Designing a minibinder against a Parashewanella DUF1488 protein

A phenylalanine sits in a helix of the target, a DUF1488 domain-containing protein from Parashewanella, its oily ring surrounded by mostly acidic neighbours. The binder began as a 93-residue miniprotein with two long, highly charged helices. Each candidate was made by changing the best design so far, called the template, and was compared with it. All structures and binding outcomes here were estimated by computation, and none was measured.

Target sequence: MNQSVIFTDSLEFNTKQNTIKFTAQSMGVDIPCYISTKQLSALLNEKVEPEKAMEVAESFRFDIEEHFEEKIDAEEFDENGAVFY

Starting binder sequence: MRRREEREEIEEEIEEIKREMRELEEEFEEPFKELYEQIRELREMRERGEISPREYIRRYEDLVEEYRRVREELRREHRPYLEEIVEILRRDR

Folding the sequences together gives this model.
Amino acid sequence: MNQSVIFTDSLEFNTKQNTIKFTAQSMGVDIPCYISTKQLSALLNEKVEPEKAMEVAESFRFDIEEHFEEKIDAEEFDENGAVFY
Amino acid sequence: MRRREEREEIEEEIEEIKREMRELEEEFEEPFKELYEQIRELREMRERGEISPREYIRRYEDLVEEYRRVREELRREHRPYLEEIVEILRRDR
Repeated sequence: MNQSVIFTDSLEFNTKQNTIKFTAQSMGVDIPCYISTKQLSALLNEKVEPEKAMEVAESFRFDIEEHFEEKIDAEEFDENGAVFY
Repeated sequence: MRRREEREEIEEEIEEIKREMRELEEEFEEPFKELYEQIRELREMRERGEISPREYIRRYEDLVEEYRRVREELRREHRPYLEEIVEILRRDR
């Protein structure tokens, strides 16, 4: 509610961590937000292979972003300022 | 044999829903592109000192409010499609 954030249109897949990075911005400051392929599998209710992870993240993009916004509003950052799904 | 045909039918049903979702997203592409461009331009103006910090904050908040309105509309229209896909997958468990 009190956070004025947007999400950029870029998503990045990290093959080493099997995560998708969303980038939120607040007043020009980037806030990295991560969701794992395991978490994407739970959203889809089916195992998500790495080659499909970006497609699934895009399908659930706005629900995922809403969840990240809730965590940002609750100040649930890790020690590096990142948000995890 | 029956299992393969059922899987193919399920995949076709899901792909059809995804196609409808992509068409919906296309309707929102231009509004989002305009908002992202305006936010980028606003930030560049502040970095160049062309607007005061108070004016930047005011305009930024207006743009974010509009961004949230557009995103919320798209998310609301998206949700039935996502729920349908999840239900289809649940029926095959």

The first candidate carried R75Y, in the binder's second helix. The starting design could not be placed reliably on the target, so neither R75 nor any other residue had assignable contacts. Once the change was made, the predicted interaction was undermined. The candidate had no dependable placement either, leaving the cost of trading a positive charge for an aromatic ring unexplained.

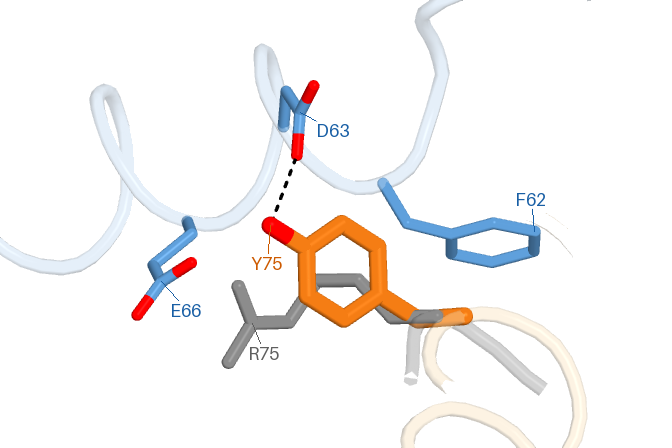
R75Y near target F62, D63 and E66, with the old side chain gray, the new one orange and target residues blue. Only one of the repeated predictions is pictured each time, with dashes for its possible hydrogen bonds; the discussion ignores those that don't recur across predictions.

L89I moved the branch point of a hydrophobic side chain near the end of the second helix, where the leucine's partners were unknown. The computed verdict on binding was neutral. I89 rested against target L44, a reasonable nonpolar pairing, but the change was not kept.

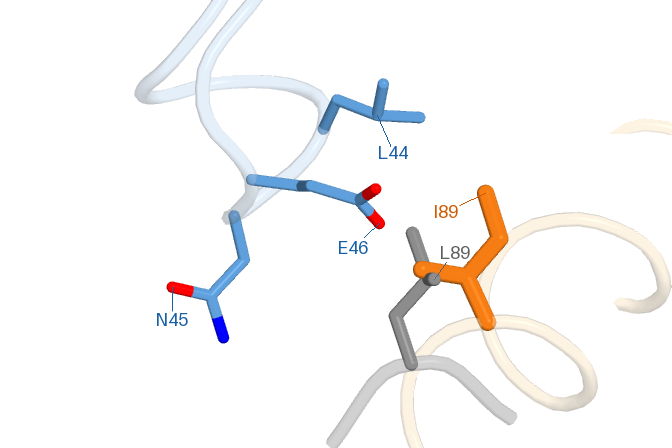
L89I with target L44, N45 and E46.

R46K exchanged one positive residue for another late in the first helix. It was flagged as probably making no difference to predicted affinity. K46 made no lasting contact with the target, and the arginine stayed.

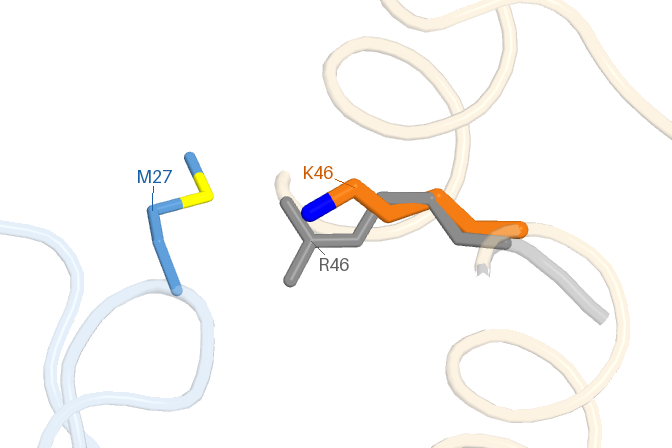
R46K beside target M27.

L74M replaced a branched side chain in the second helix with a more flexible one. Placed in the template, it shifted modelled binding unfavorably. Methionine may have cost more to hold still, but there was no reliable pose to check this against.

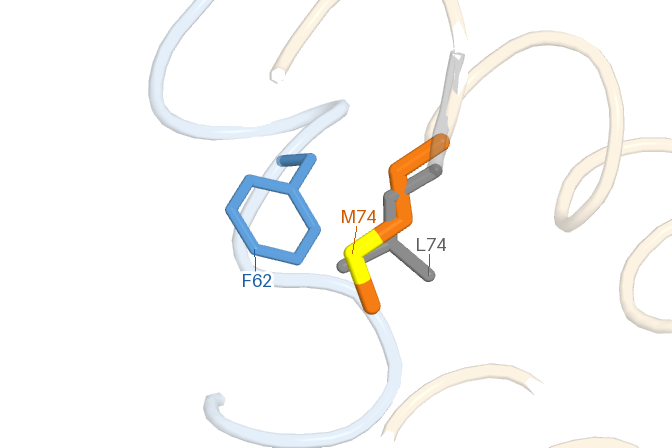
L74M beside target F62.

The next candidate combined E25K, a charge reversal in the first helix, with V64L, a larger hydrophobic residue in the second. Their predicted effect on binding was unfavorable. The binder's placement remained uncertain, and this candidate alone could not show which change was responsible.

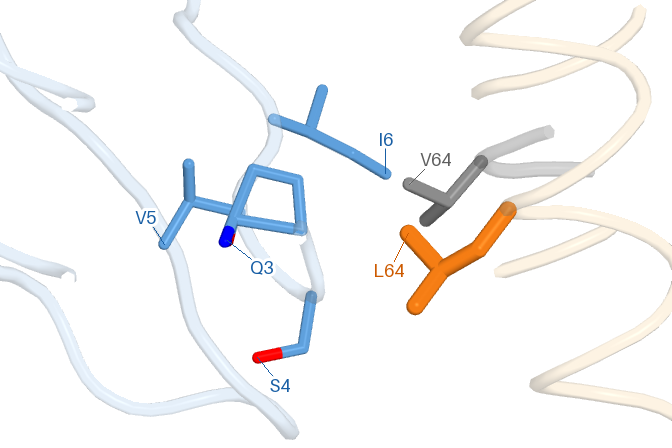
V64L with target Q3, S4, V5 and I6.

R68E reversed a charge in the second helix. With it made, the modelled interaction weakened. No contacts could be trusted, although adding negative charge against an already acidic target was a plausible handicap.

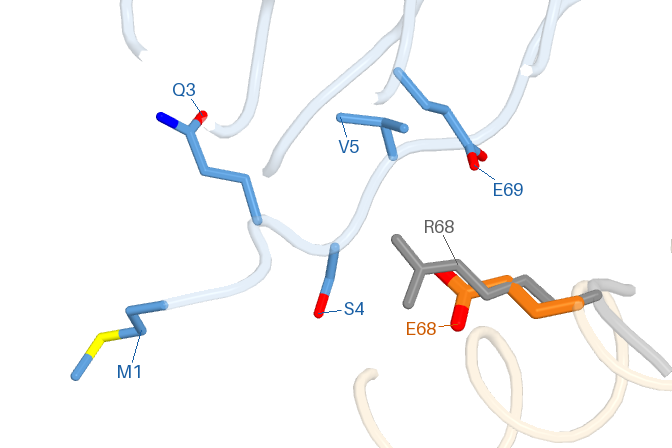
R68E with target M1, Q3, S4, V5 and E69.

V86S and R90N put small, neutral polar residues in place of a valine and an arginine late in the second helix. For the pair, the predicted binding verdict was unfavorable. No settled pose emerged. Serine and asparagine are both rather poor helix formers, so the helix end may have loosened, but their effects could not be separated.

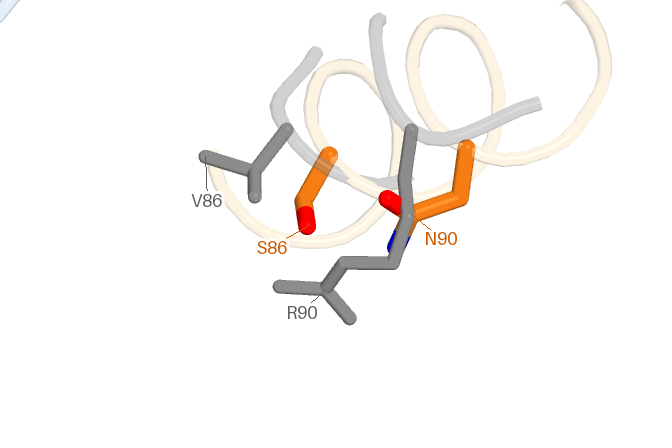
V86S and R90N, with the old binder laid onto the new pose and no target residue close enough to draw.

Y67L removed an aromatic ring and its hydroxyl from the middle of the second helix. The prediction flagged a possible loss of affinity. Leucine offers less surface and no side-chain hydrogen bond, though without a dependable pose that explanation remained a guess.

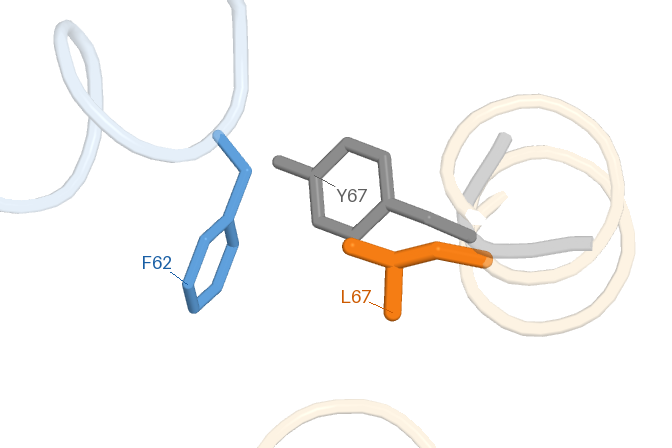
Y67L near target F62, with the old binder laid onto the new pose.

E8A trimmed away an acidic side chain early in the first helix. In the template, it left expected binding about where it was. The binder still lacked a clear placement, so shedding this negative charge was apparently not enough to settle it.

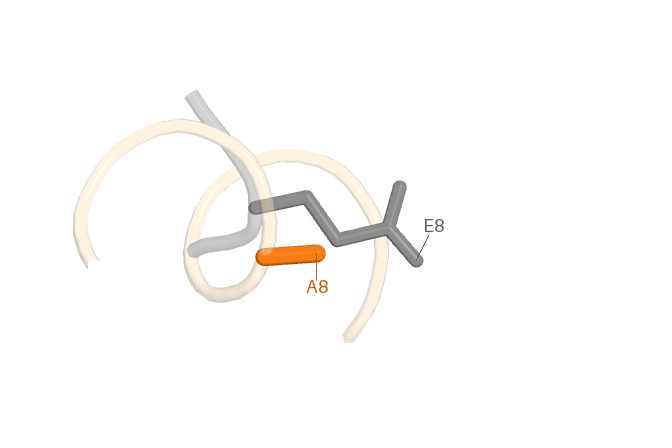
E8A, with no target residue close enough to draw.

R68N returned to the second-helix arginine, this time with a neutral amide. Its computed effect on binding was unfavorable, again without a trustworthy pose. Since both glutamate and asparagine fared worse, losing the arginine's reach or positive charge was a better explanation than repulsion alone.

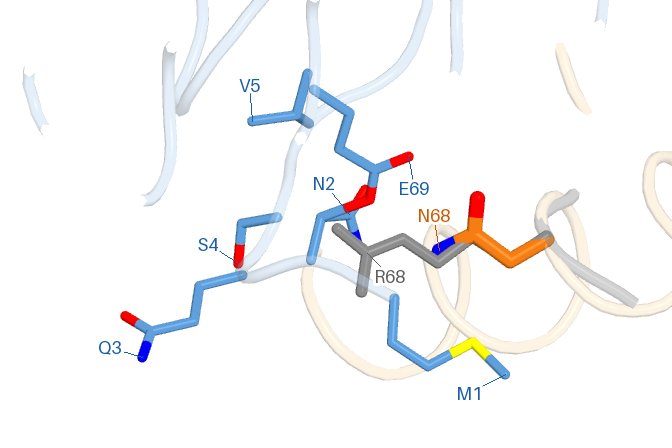
R68N with target M1, N2, Q3, S4, V5 and E69.

R71K kept the charge of another second-helix arginine whose partners were undefined. Once it was made, the predicted interaction stayed much as in the template. K71 lay against target F62 and formed salt bridges with target E65 and E69. A hydrocarbon stem with a positive tip suits such a patch, but arginine offers both too, which may explain the tie.

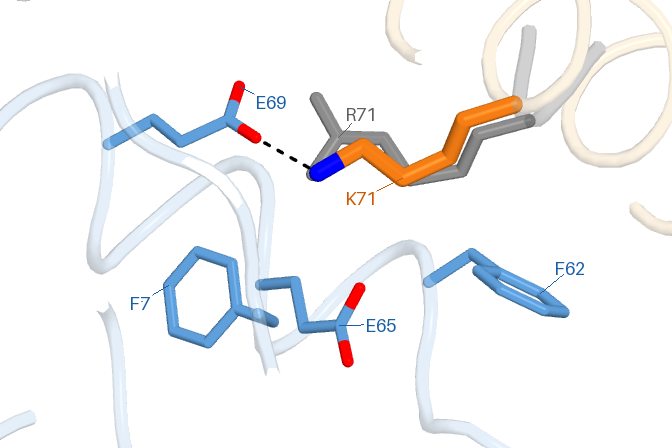
R71K with target F7, F62, E65 and E69.

V64L was then tried alone in the second helix. The modelled verdict on binding was unfavorable, and no reliable contacts emerged. Leucine may have been too bulky here, and this change could have accounted for the earlier result with E25K.

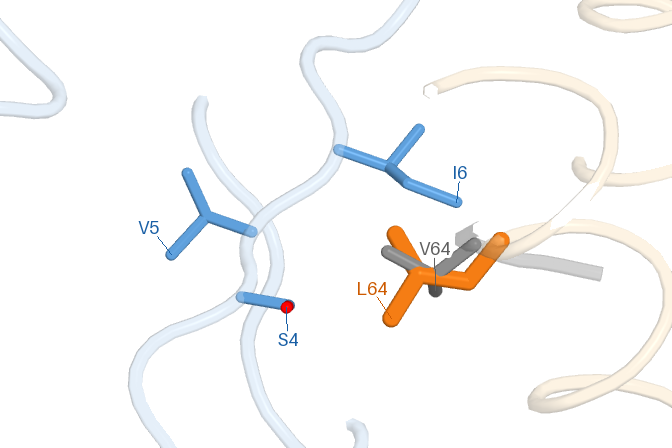
V64L with target S4, V5 and I6.

M21L replaced a flexible first-helix side chain with a branched one. It was flagged for a possible drop in predicted affinity. With the binder still unplaced, no contacts explained the result, and the starting design remained the template.

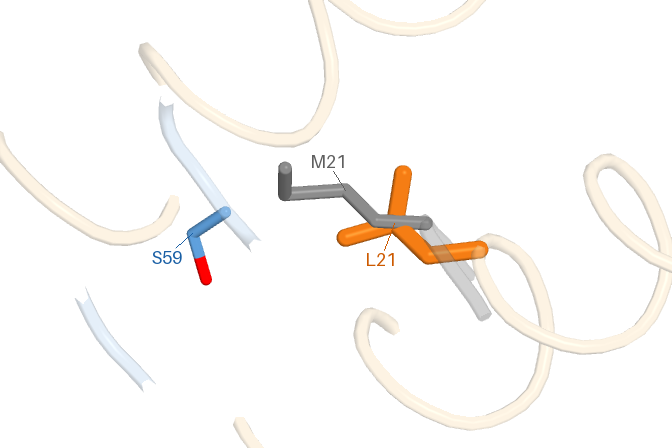
M21L beside target S59.

R43N shortened and neutralized a first-helix residue, again one with no assignable partners. Placed in the template, it shifted predicted binding favorably by a large margin, and this candidate became the new template. The binder now had a credible pose, yet N43 only grazed target Q25, M27 and G28. Such light contact hardly explained so large a gain. Perhaps the long arginine had obstructed the approach to this target loop, and removing it let other residues settle.

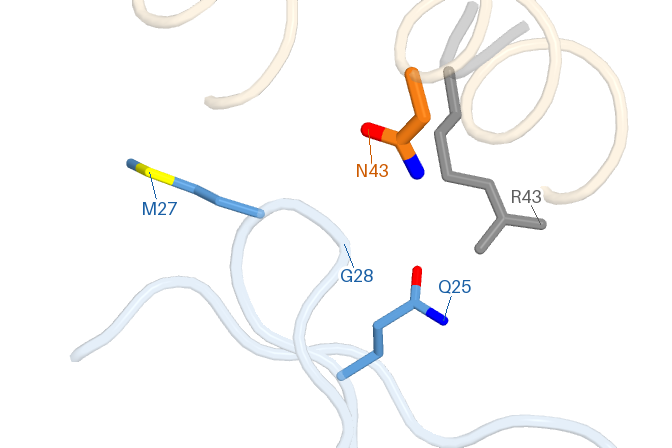
R43N with target Q25, M27 and G28.

E15D shortened a first-helix glutamate that lay close to the like-charged target E55. Its predicted effect on binding was essentially null. D15 had no steady contact, and binder Y60 lost its packing against target S26. Any relief from repulsion may have been small or offset, and E15 was retained.

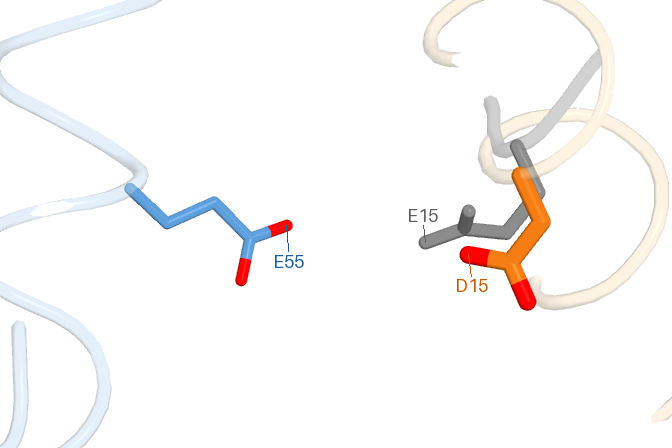
E15D beside target E55.

E25K was next made on its own, at a first-helix position where glutamate had no persistent target contact. With this change, the modelled interaction was strengthened, and it joined R43N in the template. K25 formed a salt bridge with target E58, which apparently outweighed its closeness to the positive target R61. Its earlier appearance had been alongside V64L and before R43N, a reminder that a losing pair can contain a change that helps in another setting.

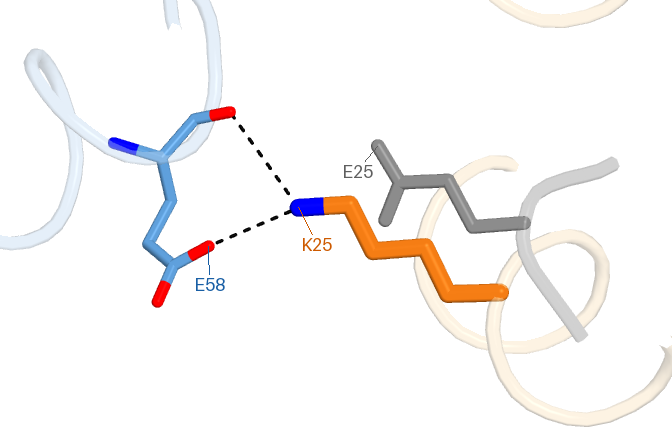
E25K beside target E58.

I57V removed one carbon from a second-helix residue that only brushed target M27. The computed binding verdict was neutral. V57 packed against M27, but binder R68 lost its hydrogen bond to the backbone of target Q3. The two effects may have cancelled, and the template kept isoleucine.

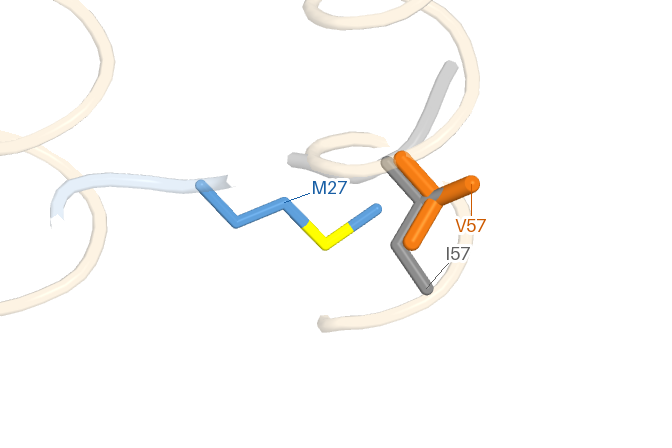
I57V beside target M27.

K18W and V86L came together. In the first helix, K18 had formed a salt bridge with target E55 while sitting near the like-charged target K52; in the second, V86 had just reached target F60. The prediction flagged a possible affinity gain, and both changes entered the template.

W18 spread across target K52, E55 and V56 and hydrogen-bonded to S59, while L86 only skimmed target L44 and F60. Elsewhere, binder R7 and E15 gained salt bridges to target E46 and K52 respectively, and binder H78 gained a hydrogen bond to the backbone of target E58. In exchange, binder Y60 lost its bond to the target Q25 backbone and its packing on S26, and binder R75 lost its salt bridge to target D63. Tryptophan can cover the hydrocarbon stems of charged residues while donating a hydrogen bond, which plausibly suited this surface, but neither change was tested alone, so the credit belonged to the pair.

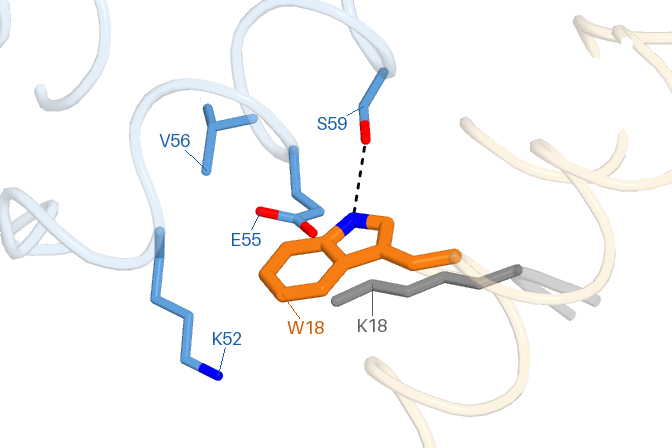
K18W with target K52, E55, V56 and S59.

R46M replaced a first-helix arginine that hydrogen-bonded to the backbone of target M27. In the template, it left predicted binding about where it was. M46 held no steady contact, suggesting that the hydrogen bond contributed little, and the change was not carried forward.

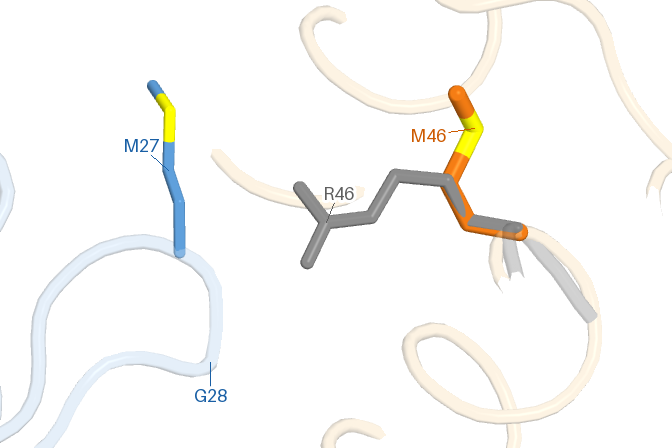
R46M with target M27 and G28.

The best design overall carried K18W, E25K, R43N and V86L. Its predicted binding was far better than that of the start, and its interface was modelled with confidence.

Final binder sequence: MRRREEREEIEEEIEEIWREMRELKEEFEEPFKELYEQIRELNEMRERGEISPREYIRRYEDLVEEYRRVREELRREHRPYLEEILEILRRDR

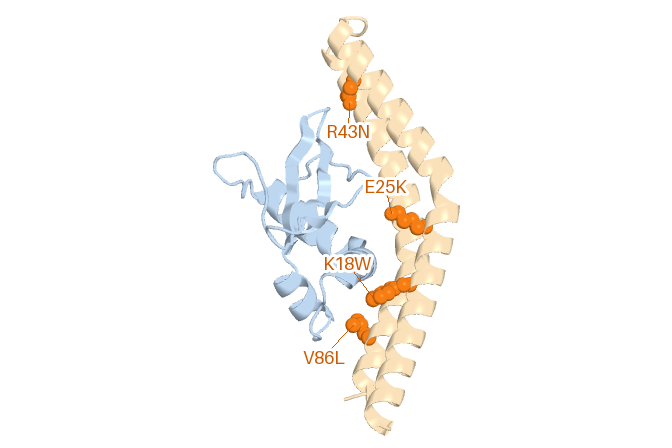
The whole final complex, with the target pale blue, the binder pale orange and side chains that differ from the start as orange spheres.

Taken together, the predictions favored a binder that covered two neighbouring surfaces. On the target's helical surface, binder R71, L74, R75 and H78 surrounded target F62, while binder W18, M21 and L82 covered the stretch from target K52 to F60, and binder L89 reached target L44. On the target's loops, binder Y36, I39, V64 and Y67 gathered around target I6, and binder Y56 and Y60 met target M27. Tyrosine seemed especially suited there, since Y36, Y60 and Y67 each combined packing with hydrogen bonding to the target backbone.

Around this packing, the predictions favored complementary charges, mostly positive: binder K25 facing target D9 and E58, R71 facing target E65 and E69, and R7 and R93 facing target E46, with binder E15 answering target K52. They preferred a small, neutral asparagine to arginine at binder position 43, and tryptophan at 18 together with leucine at 86. Positions 8, 15, 46, 57, 71 and 89 tolerated the changes tried.

The changes to avoid were leucine at binder positions 21, 64 or 67, methionine at 74, tyrosine at 75, glutamate or asparagine at 68, and the polar pair at 86 and 90. All were judged before the binder had a reliable pose, but each of those single changes struck a residue that touched the target in the final model. At such positions the predictions favored keeping the original side chain, even over a chemically similar substitute.